# Reshaping a minibinder against a ribosomal protein/NADH dehydrogenase domain

## The starting design

The starting design was an 88-residue minibinder against a eukaryotic ribosomal protein/NADH dehydrogenase domain-containing protein. All structures and binding effects described here were computed, not measured.

Target sequence: MASKLALNAAVSELRFVLCQSSPSSAGTREFVSKSYEAIKKANPRLPVLIREAAGAEPSLFVRTAPQGVEKRLSLANLNAADVKKALESLAK

Starting binder: GEEEEEERRLEEFLRRMFEHAGIKSPKKRRRLRRIFRKLAKNDDVDFGLFLLENGKPIPILVIKNENNKEAHELVDRAFSILYEEEEQ

The binder met the target mainly through two strands and its third helix. On strand 1, Phe50 nestled among target Leu18, Arg29, Val32, Ser33 and Ile50, while Leu52 lay along a target helix. On strand 2, Ile58, Ile60, Val62 and Ile63 rested against target Tyr36, Ile50, Glu52 and Arg51, respectively. From helix 3, Phe79 covered target Leu49, and Tyr83 reached target Lys40 and Pro47.

Each design was built from the best one so far, called the reference, and compared with it. Residues belong to the binder unless marked as the target's.

## Design 1: Phe50→Tyr + Glu53→Asp

Judged against the starting design, Phe50→Tyr + Glu53→Asp conferred diminished predicted binding. Phe50 had occupied a largely hydrophobic pocket, and Glu53, in a loop, had touched target Lys34 and shared a backbone hydrogen bond with target Ser33. The variant could not be placed reliably, so neither the added hydroxyl nor the shorter acid could be blamed. The starting design remained the reference.

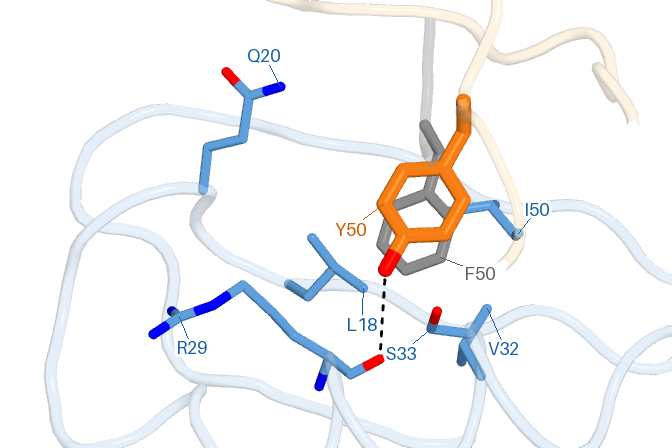
Phe50→Tyr among target Leu18, Val32, Ser33 and Ile50, with the old side chain gray, the new one orange and target residues blue. Here and below, any dashes link polar atoms that lie close in one sampled model; the text follows the consensus of the predictions, so the two can differ.

## Design 2: Leu52→Asn + Asn54→Asp + Ile60→Gly

The Leu52→Asn + Asn54→Asp + Ile60→Gly variant was predicted to bind far less strongly and was dropped. Leu52 had lain against target Ser33, Tyr36 and Glu37, and Ile60 against target Ile50, while Asn54 grazed target Glu37. No dependable pose emerged, but stripping hydrophobic surface from both strands and placing an acid near another acid were plausible costs.

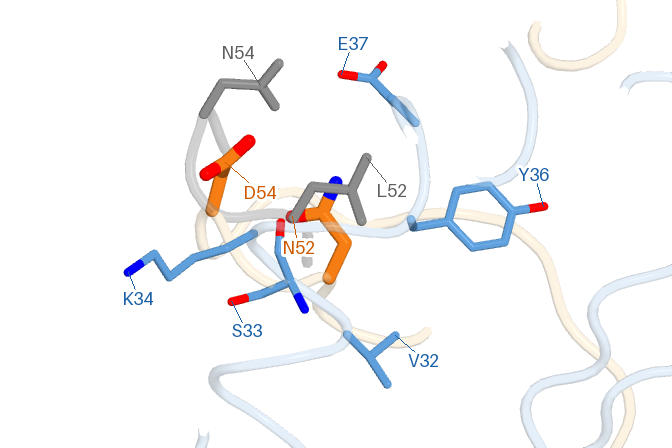
Leu52→Asn + Asn54→Asp, overlaid on the reference pose near target Ser33, Tyr36 and Glu37.

## Design 3: Leu61→Thr + Glu66→Ala

Relative to the reference, Leu61→Thr + Glu66→Ala made the modelled interaction much stronger. Leu61 had only brushed the target, whereas Thr61 joined strand 2 to target Glu52 through a backbone hydrogen bond. In the following loop, Ala66 gave up glutamate's salt bridge to target Arg51 and settled against target Ala53 and Ala56. Target Arg51 paired with the binder's Asp76 instead.

The smaller side chains may have let the strands approach more closely, outweighing the lost contacts of Val62 with target Glu52 and of Glu85 with target Arg45. Both changes were carried forward.

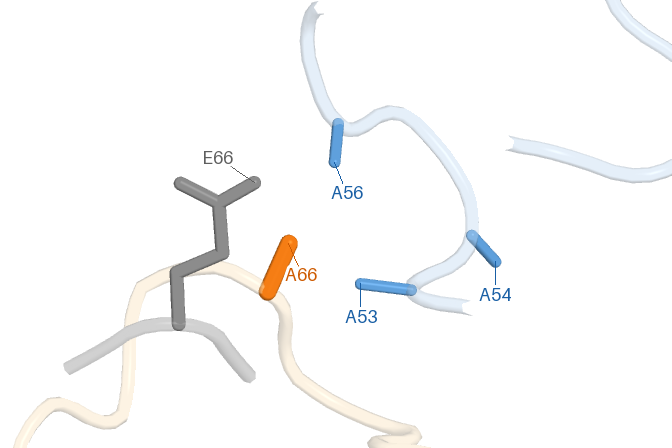
Glu66→Ala beside target Ala53, Ala54 and Ala56, with the earlier binder overlaid on the variant's pose.

## Design 4: Ile60→Met + Thr61→Val + Asp76→Asn

When introduced into this binder, Ile60→Met + Thr61→Val + Asp76→Asn impaired predicted binding. Met60 reached beyond target Ile50 to target Gln20 and Glu52, and Val61 preserved the backbone bond, although binder Leu49 lost its hydrogen bond to target Gln20. On helix 3, Asn76 replaced salt bridges to target Arg15 and Arg51 with a hydrogen bond to the latter. Losing that charge was a plausible cause, though it was not isolated. The reference stood.

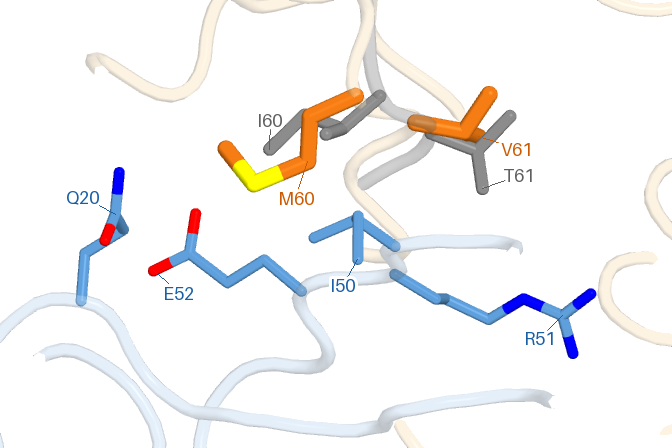
Ile60→Met + Thr61→Val beside target Gln20, Ile50, Arg51 and Glu52.

## Design 5: Leu51→Ile + Asp76→Glu

With Leu51→Ile + Asp76→Glu, predicted affinity fell far below that of the reference. Leu51 had scarcely met target Ser33, while Asp76 had bridged target Arg15 and Arg51. The longer acid may have fitted those arginines poorly, or isoleucine may have disturbed strand 1, but no reliable pose was available to decide. Neither change was kept.

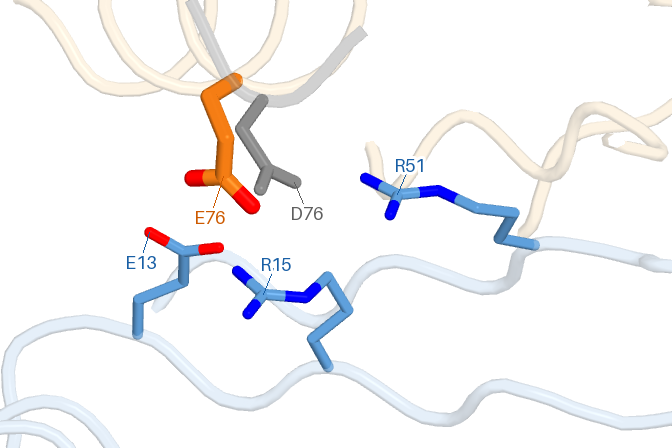
Asp76→Glu, overlaid on the reference pose near target Glu13, Arg15 and Arg51.

## Design 6: Phe50→Ile + Leu52→Arg

The computed effect of Phe50→Ile + Leu52→Arg on binding was severely detrimental, and the pair was discarded. Phe50 and Leu52 had seated strand 1 against the target helix bearing Val32, Ser33 and Tyr36. The variant's placement was uncertain, but removing the aromatic ring while exchanging leucine for a charged side chain probably undermined that hydrophobic seat.

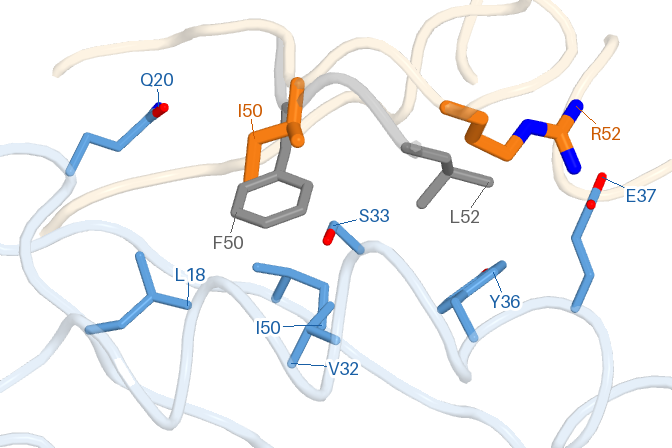
Phe50→Ile + Leu52→Arg, overlaid on the reference pose near target Leu18, Val32, Tyr36 and Glu37.

## Design 7: Asn54→Asp + Ile60→Trp

Judged against the reference, Asn54→Asp + Ile60→Trp greatly diminished predicted binding. In the reference, Asn54 hydrogen-bonded to target Glu37 and Ile60 leaned on target Ile50. A charged aspartate cannot donate that bond, and tryptophan may have been too bulky, although neither idea could be checked without a dependable pose. The reference was unchanged.

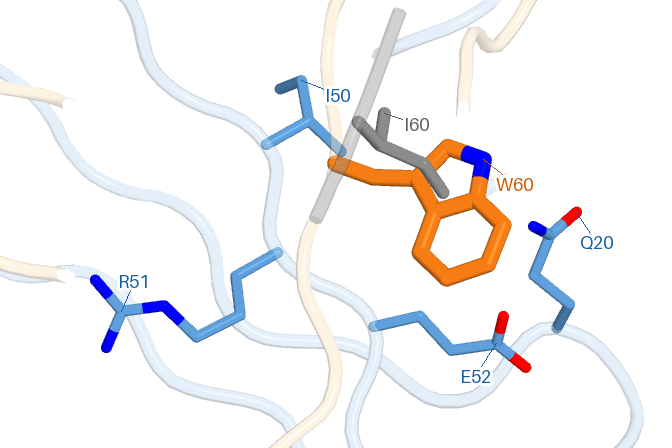
Ile60→Trp, overlaid on the reference pose near target Gln20, Ile50 and Glu52.

## Design 8: Ile63→Arg + Ala66→Leu

The Ile63→Arg + Ala66→Leu variant was expected to bind much less strongly and was set aside. Ile63 had rested on target Arg51 and Ala53, and Ala66 on target Ala53 and Ala56. No convincing complex was obtained. Arginine might have repelled target Arg51, and leucine might have crowded the alanine-rich target surface.

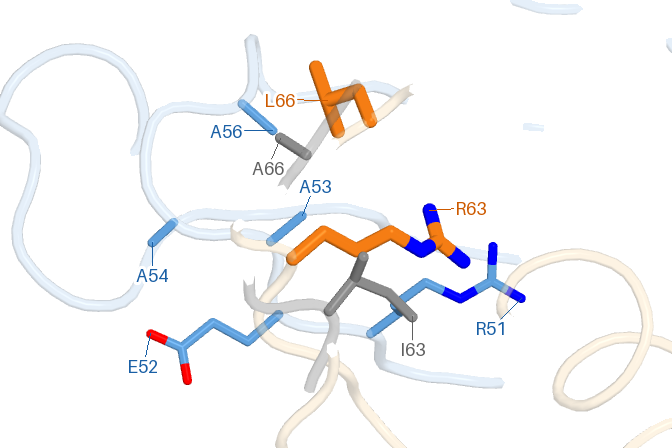
Ile63→Arg + Ala66→Leu, overlaid on the reference pose near target Arg51, Ala53 and Ala56.

## Design 9: Thr61→Phe

Relative to the reference, Thr61→Phe made the modelled interaction far weaker. The backbone of Thr61 had paired with that of target Glu52, and this single change left the binder without a reliable placement. A large side chain may obstruct the pairing, which would fit its presence with threonine or valine and its absence with the original leucine. Thr61 stayed.

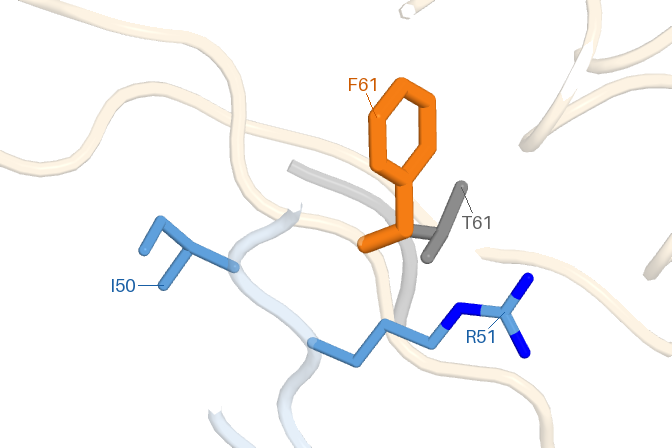
Thr61→Phe near target Ile50 and Arg51.

## Design 10: Tyr83→Val

When introduced alone, Tyr83→Val impaired predicted binding. From helix 3, tyrosine had spanned target Pro47 and Leu49, whereas valine reached only the proline. The shorter reach probably mattered, even though Val62 regained contact with target Glu52 and Ile63 added a backbone bond to target Ala54. Tyrosine was retained.

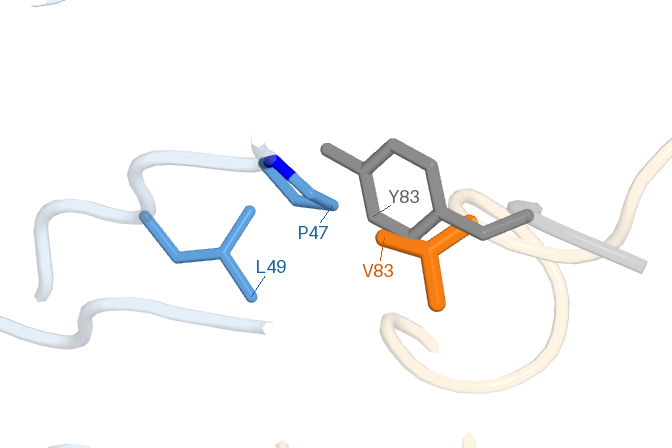
Tyr83→Val beside target Pro47 and Leu49.

## Design 11: Leu52→Met + Val75→Lys

With Leu52→Met + Val75→Lys, computed affinity was sharply diminished versus the reference. Leu52 had fitted against the target helix, and Val75, on helix 3, against target Arg51. Lysine would put a positive charge beside that arginine, and flexible methionine might fit less snugly. With no trustworthy pose, both explanations remained guesses, and neither change was kept.

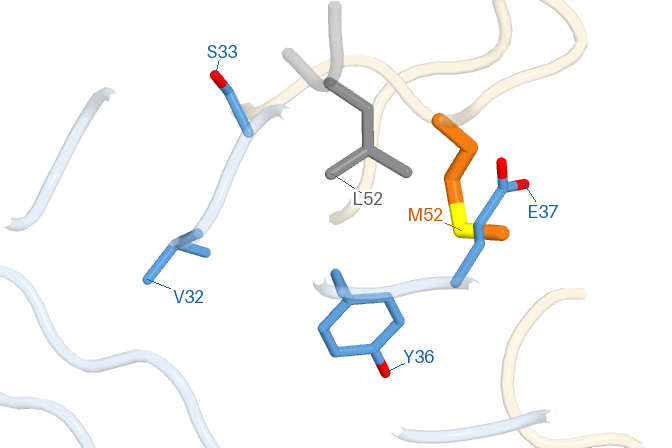
Leu52→Met, overlaid on the reference pose near target Ser33, Tyr36 and Glu37.

## Design 12: Lys56→Asp

The predicted effect of Lys56→Asp on binding was favorable. The local contacts did not explain this, since a salt bridge from strand 2 to target Glu37 gave way to neighboring negative charges. Elsewhere, His20 gained packing and a hydrogen bond with target Tyr36, and Val62 met target Glu52, so a shift in seating may have compensated. This design became the reference.

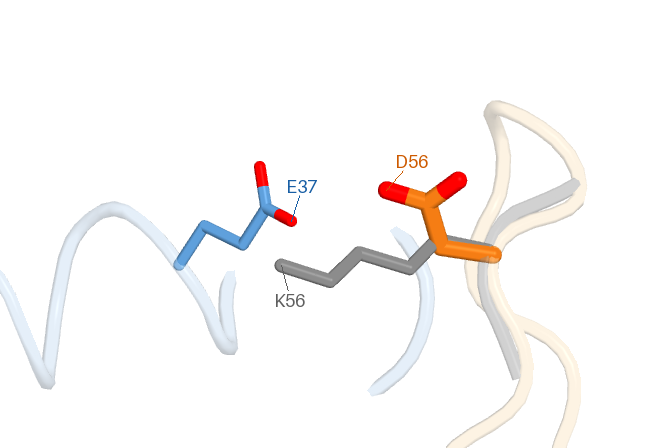
Lys56→Asp beside target Glu37.

## Design 13: Ala21→Glu

Judged against the new reference, Ala21→Glu conferred essentially no change in predicted binding. Neither side chain at this helix 1 position made a lasting contact with the target, which probably explained the indifference. The change was not adopted here.

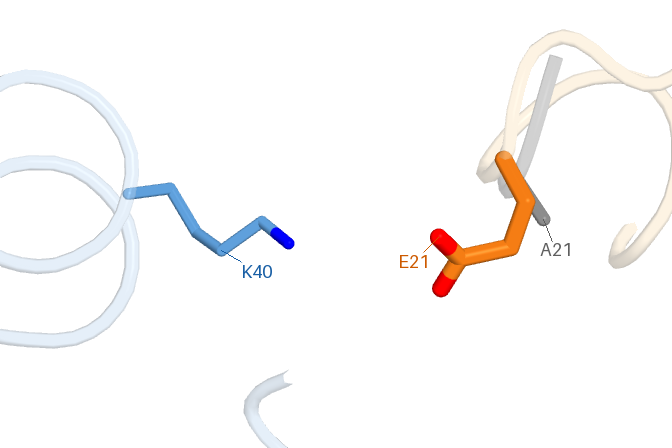
Ala21→Glu shown with target Lys40.

## Design 14: Phe79→Glu

The Phe79→Glu variant was predicted to bind about as strongly as the reference. Glutamate still lay against target Leu49 and added a salt bridge to target Arg51, while Ala66 gained a backbone bond to target Ala54. These gains may merely have offset losing the ring and partly burying a charge. Phe79 stayed.

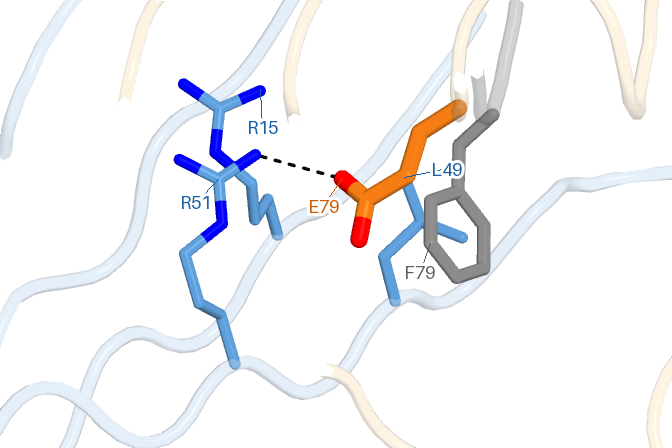
Phe79→Glu near target Arg15, Leu49 and Arg51.

## Design 15: Ala21→Glu + Ile60→Met + Ala66→Gly

Relative to the reference, Ala21→Glu + Ile60→Met + Ala66→Gly made the computed interaction stronger. Glu21 now formed a salt bridge with target Lys40 and touched target Pro47. Met60 spread from target Ile50 onto target Gln20, Arg51 and Glu52. Gly66 traded alanine's packing for a backbone bond to target Ala54, and Thr61 added one to target Ile50. Hydrogen bonds to target Tyr36 and Gln20 were lost, as was the contact of Val62.

Longer backbone pairing and broader packing plausibly helped, but no single change could be credited: Glu21 had been neutral alone, and Met60 had appeared in a poorer design. All three were carried forward.

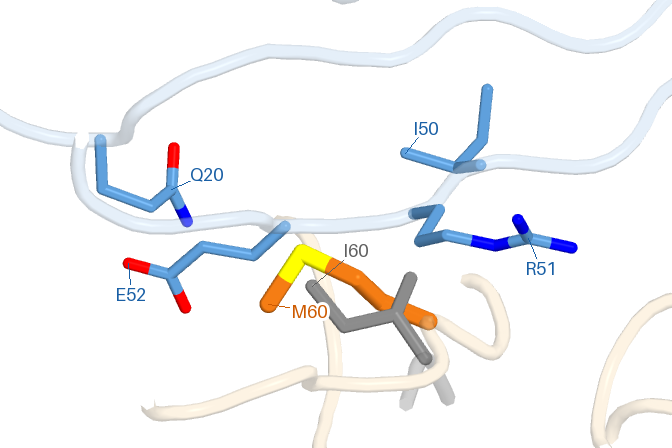
Ile60→Met beside target Gln20, Ile50, Arg51 and Glu52.

## Design 16: Asn42→Phe + Tyr83→Arg

When introduced into this binder, Asn42→Phe + Tyr83→Arg severely impaired predicted binding. Loop position 42 had no persistent target contact before or after. Arg83 left target Pro47 for a salt bridge with target Glu13, lying against target Ser12 and the like-charged target Arg63. Helix 3 gained packing, but Phe50 lost target Ile50, Gly66 lost target Ala54, and Asp76 lost target Arg15. The binder may have shifted at the expense of these central contacts. The reference stood.

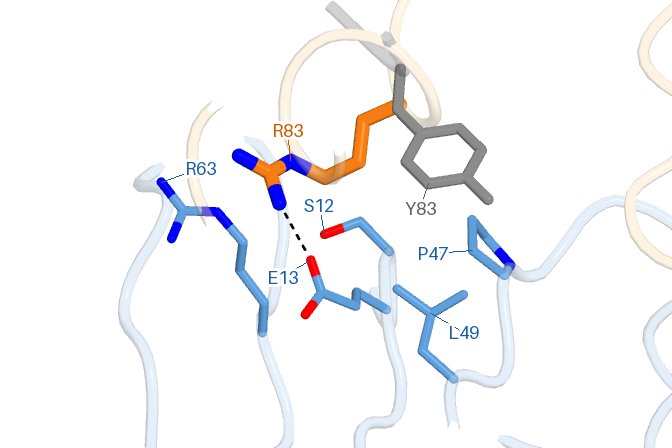
Tyr83→Arg among target Ser12, Glu13, Pro47 and Arg63.

## Design 17: Glu53→Lys + Phe79→Glu

With Glu53→Lys + Phe79→Glu, predicted affinity stayed about level with the reference. Lys53 kept the backbone bond to target Ser33 and the contact with target Lys34, suggesting that charge mattered little there. Glu79 again touched target Leu49 and paired with target Arg51, but sat near the negative target Glu13, perhaps cancelling any gain. Neither change was kept.

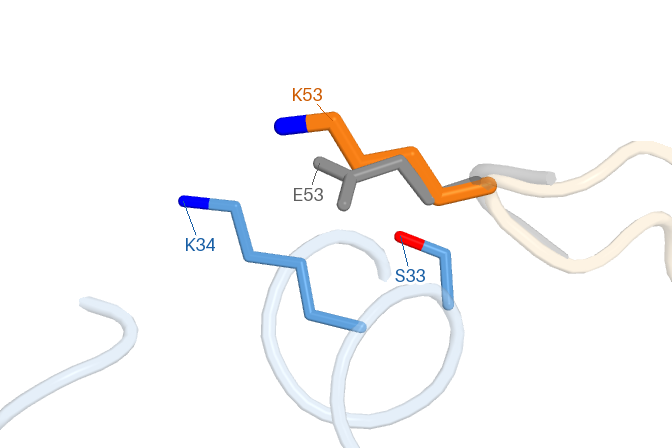
Glu53→Lys beside target Ser33 and Lys34.

## Design 18: Leu39→Ala + Tyr83→Arg

The modelled effect of Leu39→Ala + Tyr83→Arg on binding was favorable. Arg83 again exchanged target Pro47 for a salt bridge to target Glu13, alongside target Arg63. This time the central contacts survived, and binder Ile63 gained packing against target Ala53.

Position 39, on helix 2, made no steady contact with the target in either form. The contrast with design 16 suggested that positions outside the interface mattered, perhaps through the binder's own fold. This design became the reference.

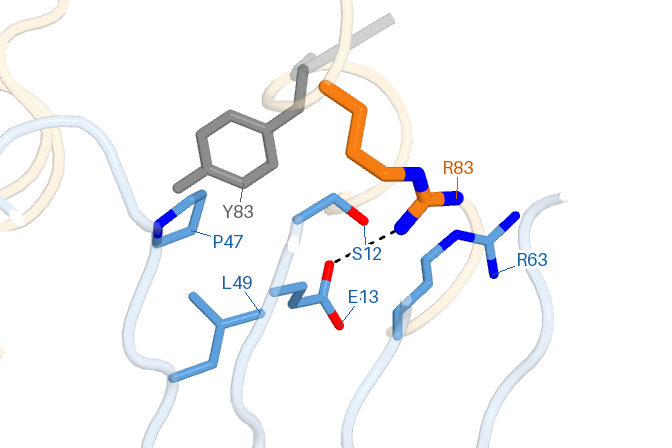
Tyr83→Arg shown with target Glu13, Pro47, Leu49 and Arg63.

## Design 19: Phe50→Tyr + Phe79→Ile

Judged against the reference, Phe50→Tyr + Phe79→Ile conferred no appreciable change in predicted binding. Tyr50 filled the same pocket, adding hydrogen bonds to target Ser33 and the backbone of target Arg29, which may only have repaid the cost of burying its hydroxyl. Ile79 still covered target Leu49, while Arg83 came near the like-charged target Arg15. The reference was retained.

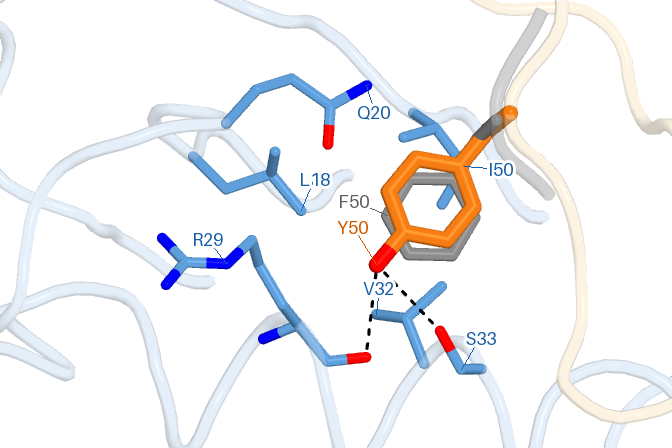
Phe50→Tyr among target Leu18, Gln20, Arg29 and Ser33.

## The final design

The best overall was design 18, predicted to bind far better than the start. It carried Ala21→Glu + Leu39→Ala + Lys56→Asp + Ile60→Met + Leu61→Thr + Glu66→Gly + Tyr83→Arg, and its interface was modelled with confidence.

Final binder: GEEEEEERRLEEFLRRMFEHEGIKSPKKRRRLRRIFRKAAKNDDVDFGLFLLENGDPIPMTVIKNGNNKEAHELVDRAFSILREEEEQ

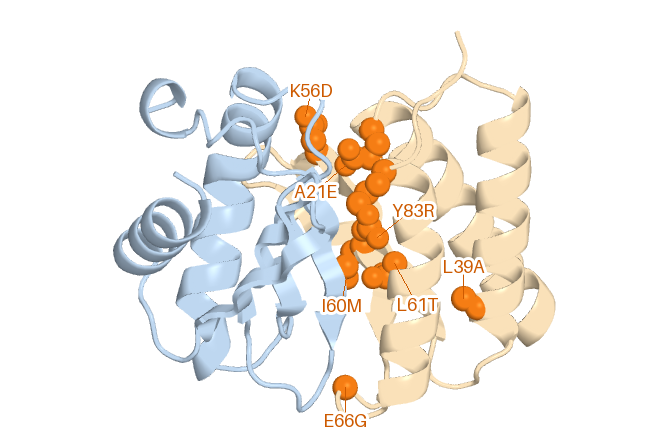
The whole final complex, with the target pale blue, the binder pale orange and side chains that differ from the start as orange spheres.

## What this target wants from a binder

The predictions favored a binder whose strand 2 and following loop paired, backbone to backbone, with target Ile50, Glu52 and Ala54. That arrangement went with compact threonine at binder position 61 and alanine or glycine at 66. Hydrophobic packing came from an aromatic ring at 50, leucine at 52, isoleucine at 58 and 63, isoleucine or methionine at 60, and valine at 75.

Around this core, the favored designs paired Asp76 with target Arg15 and Arg51 and, in the right combinations, Glu21 with target Lys40 and Arg83 with target Glu13. Aspartate was preferred to lysine at 56, without a clear local reason, and position 79 tolerated quite different side chains.

The clearest things to avoid were a bulky ring at 61 and a short side chain such as valine at 83, each tested alone. Combined changes also argued, less directly, against polar residues at 52, glycine or tryptophan at 60, large residues at 66, positive charge facing target Arg51, and replacing Asp76.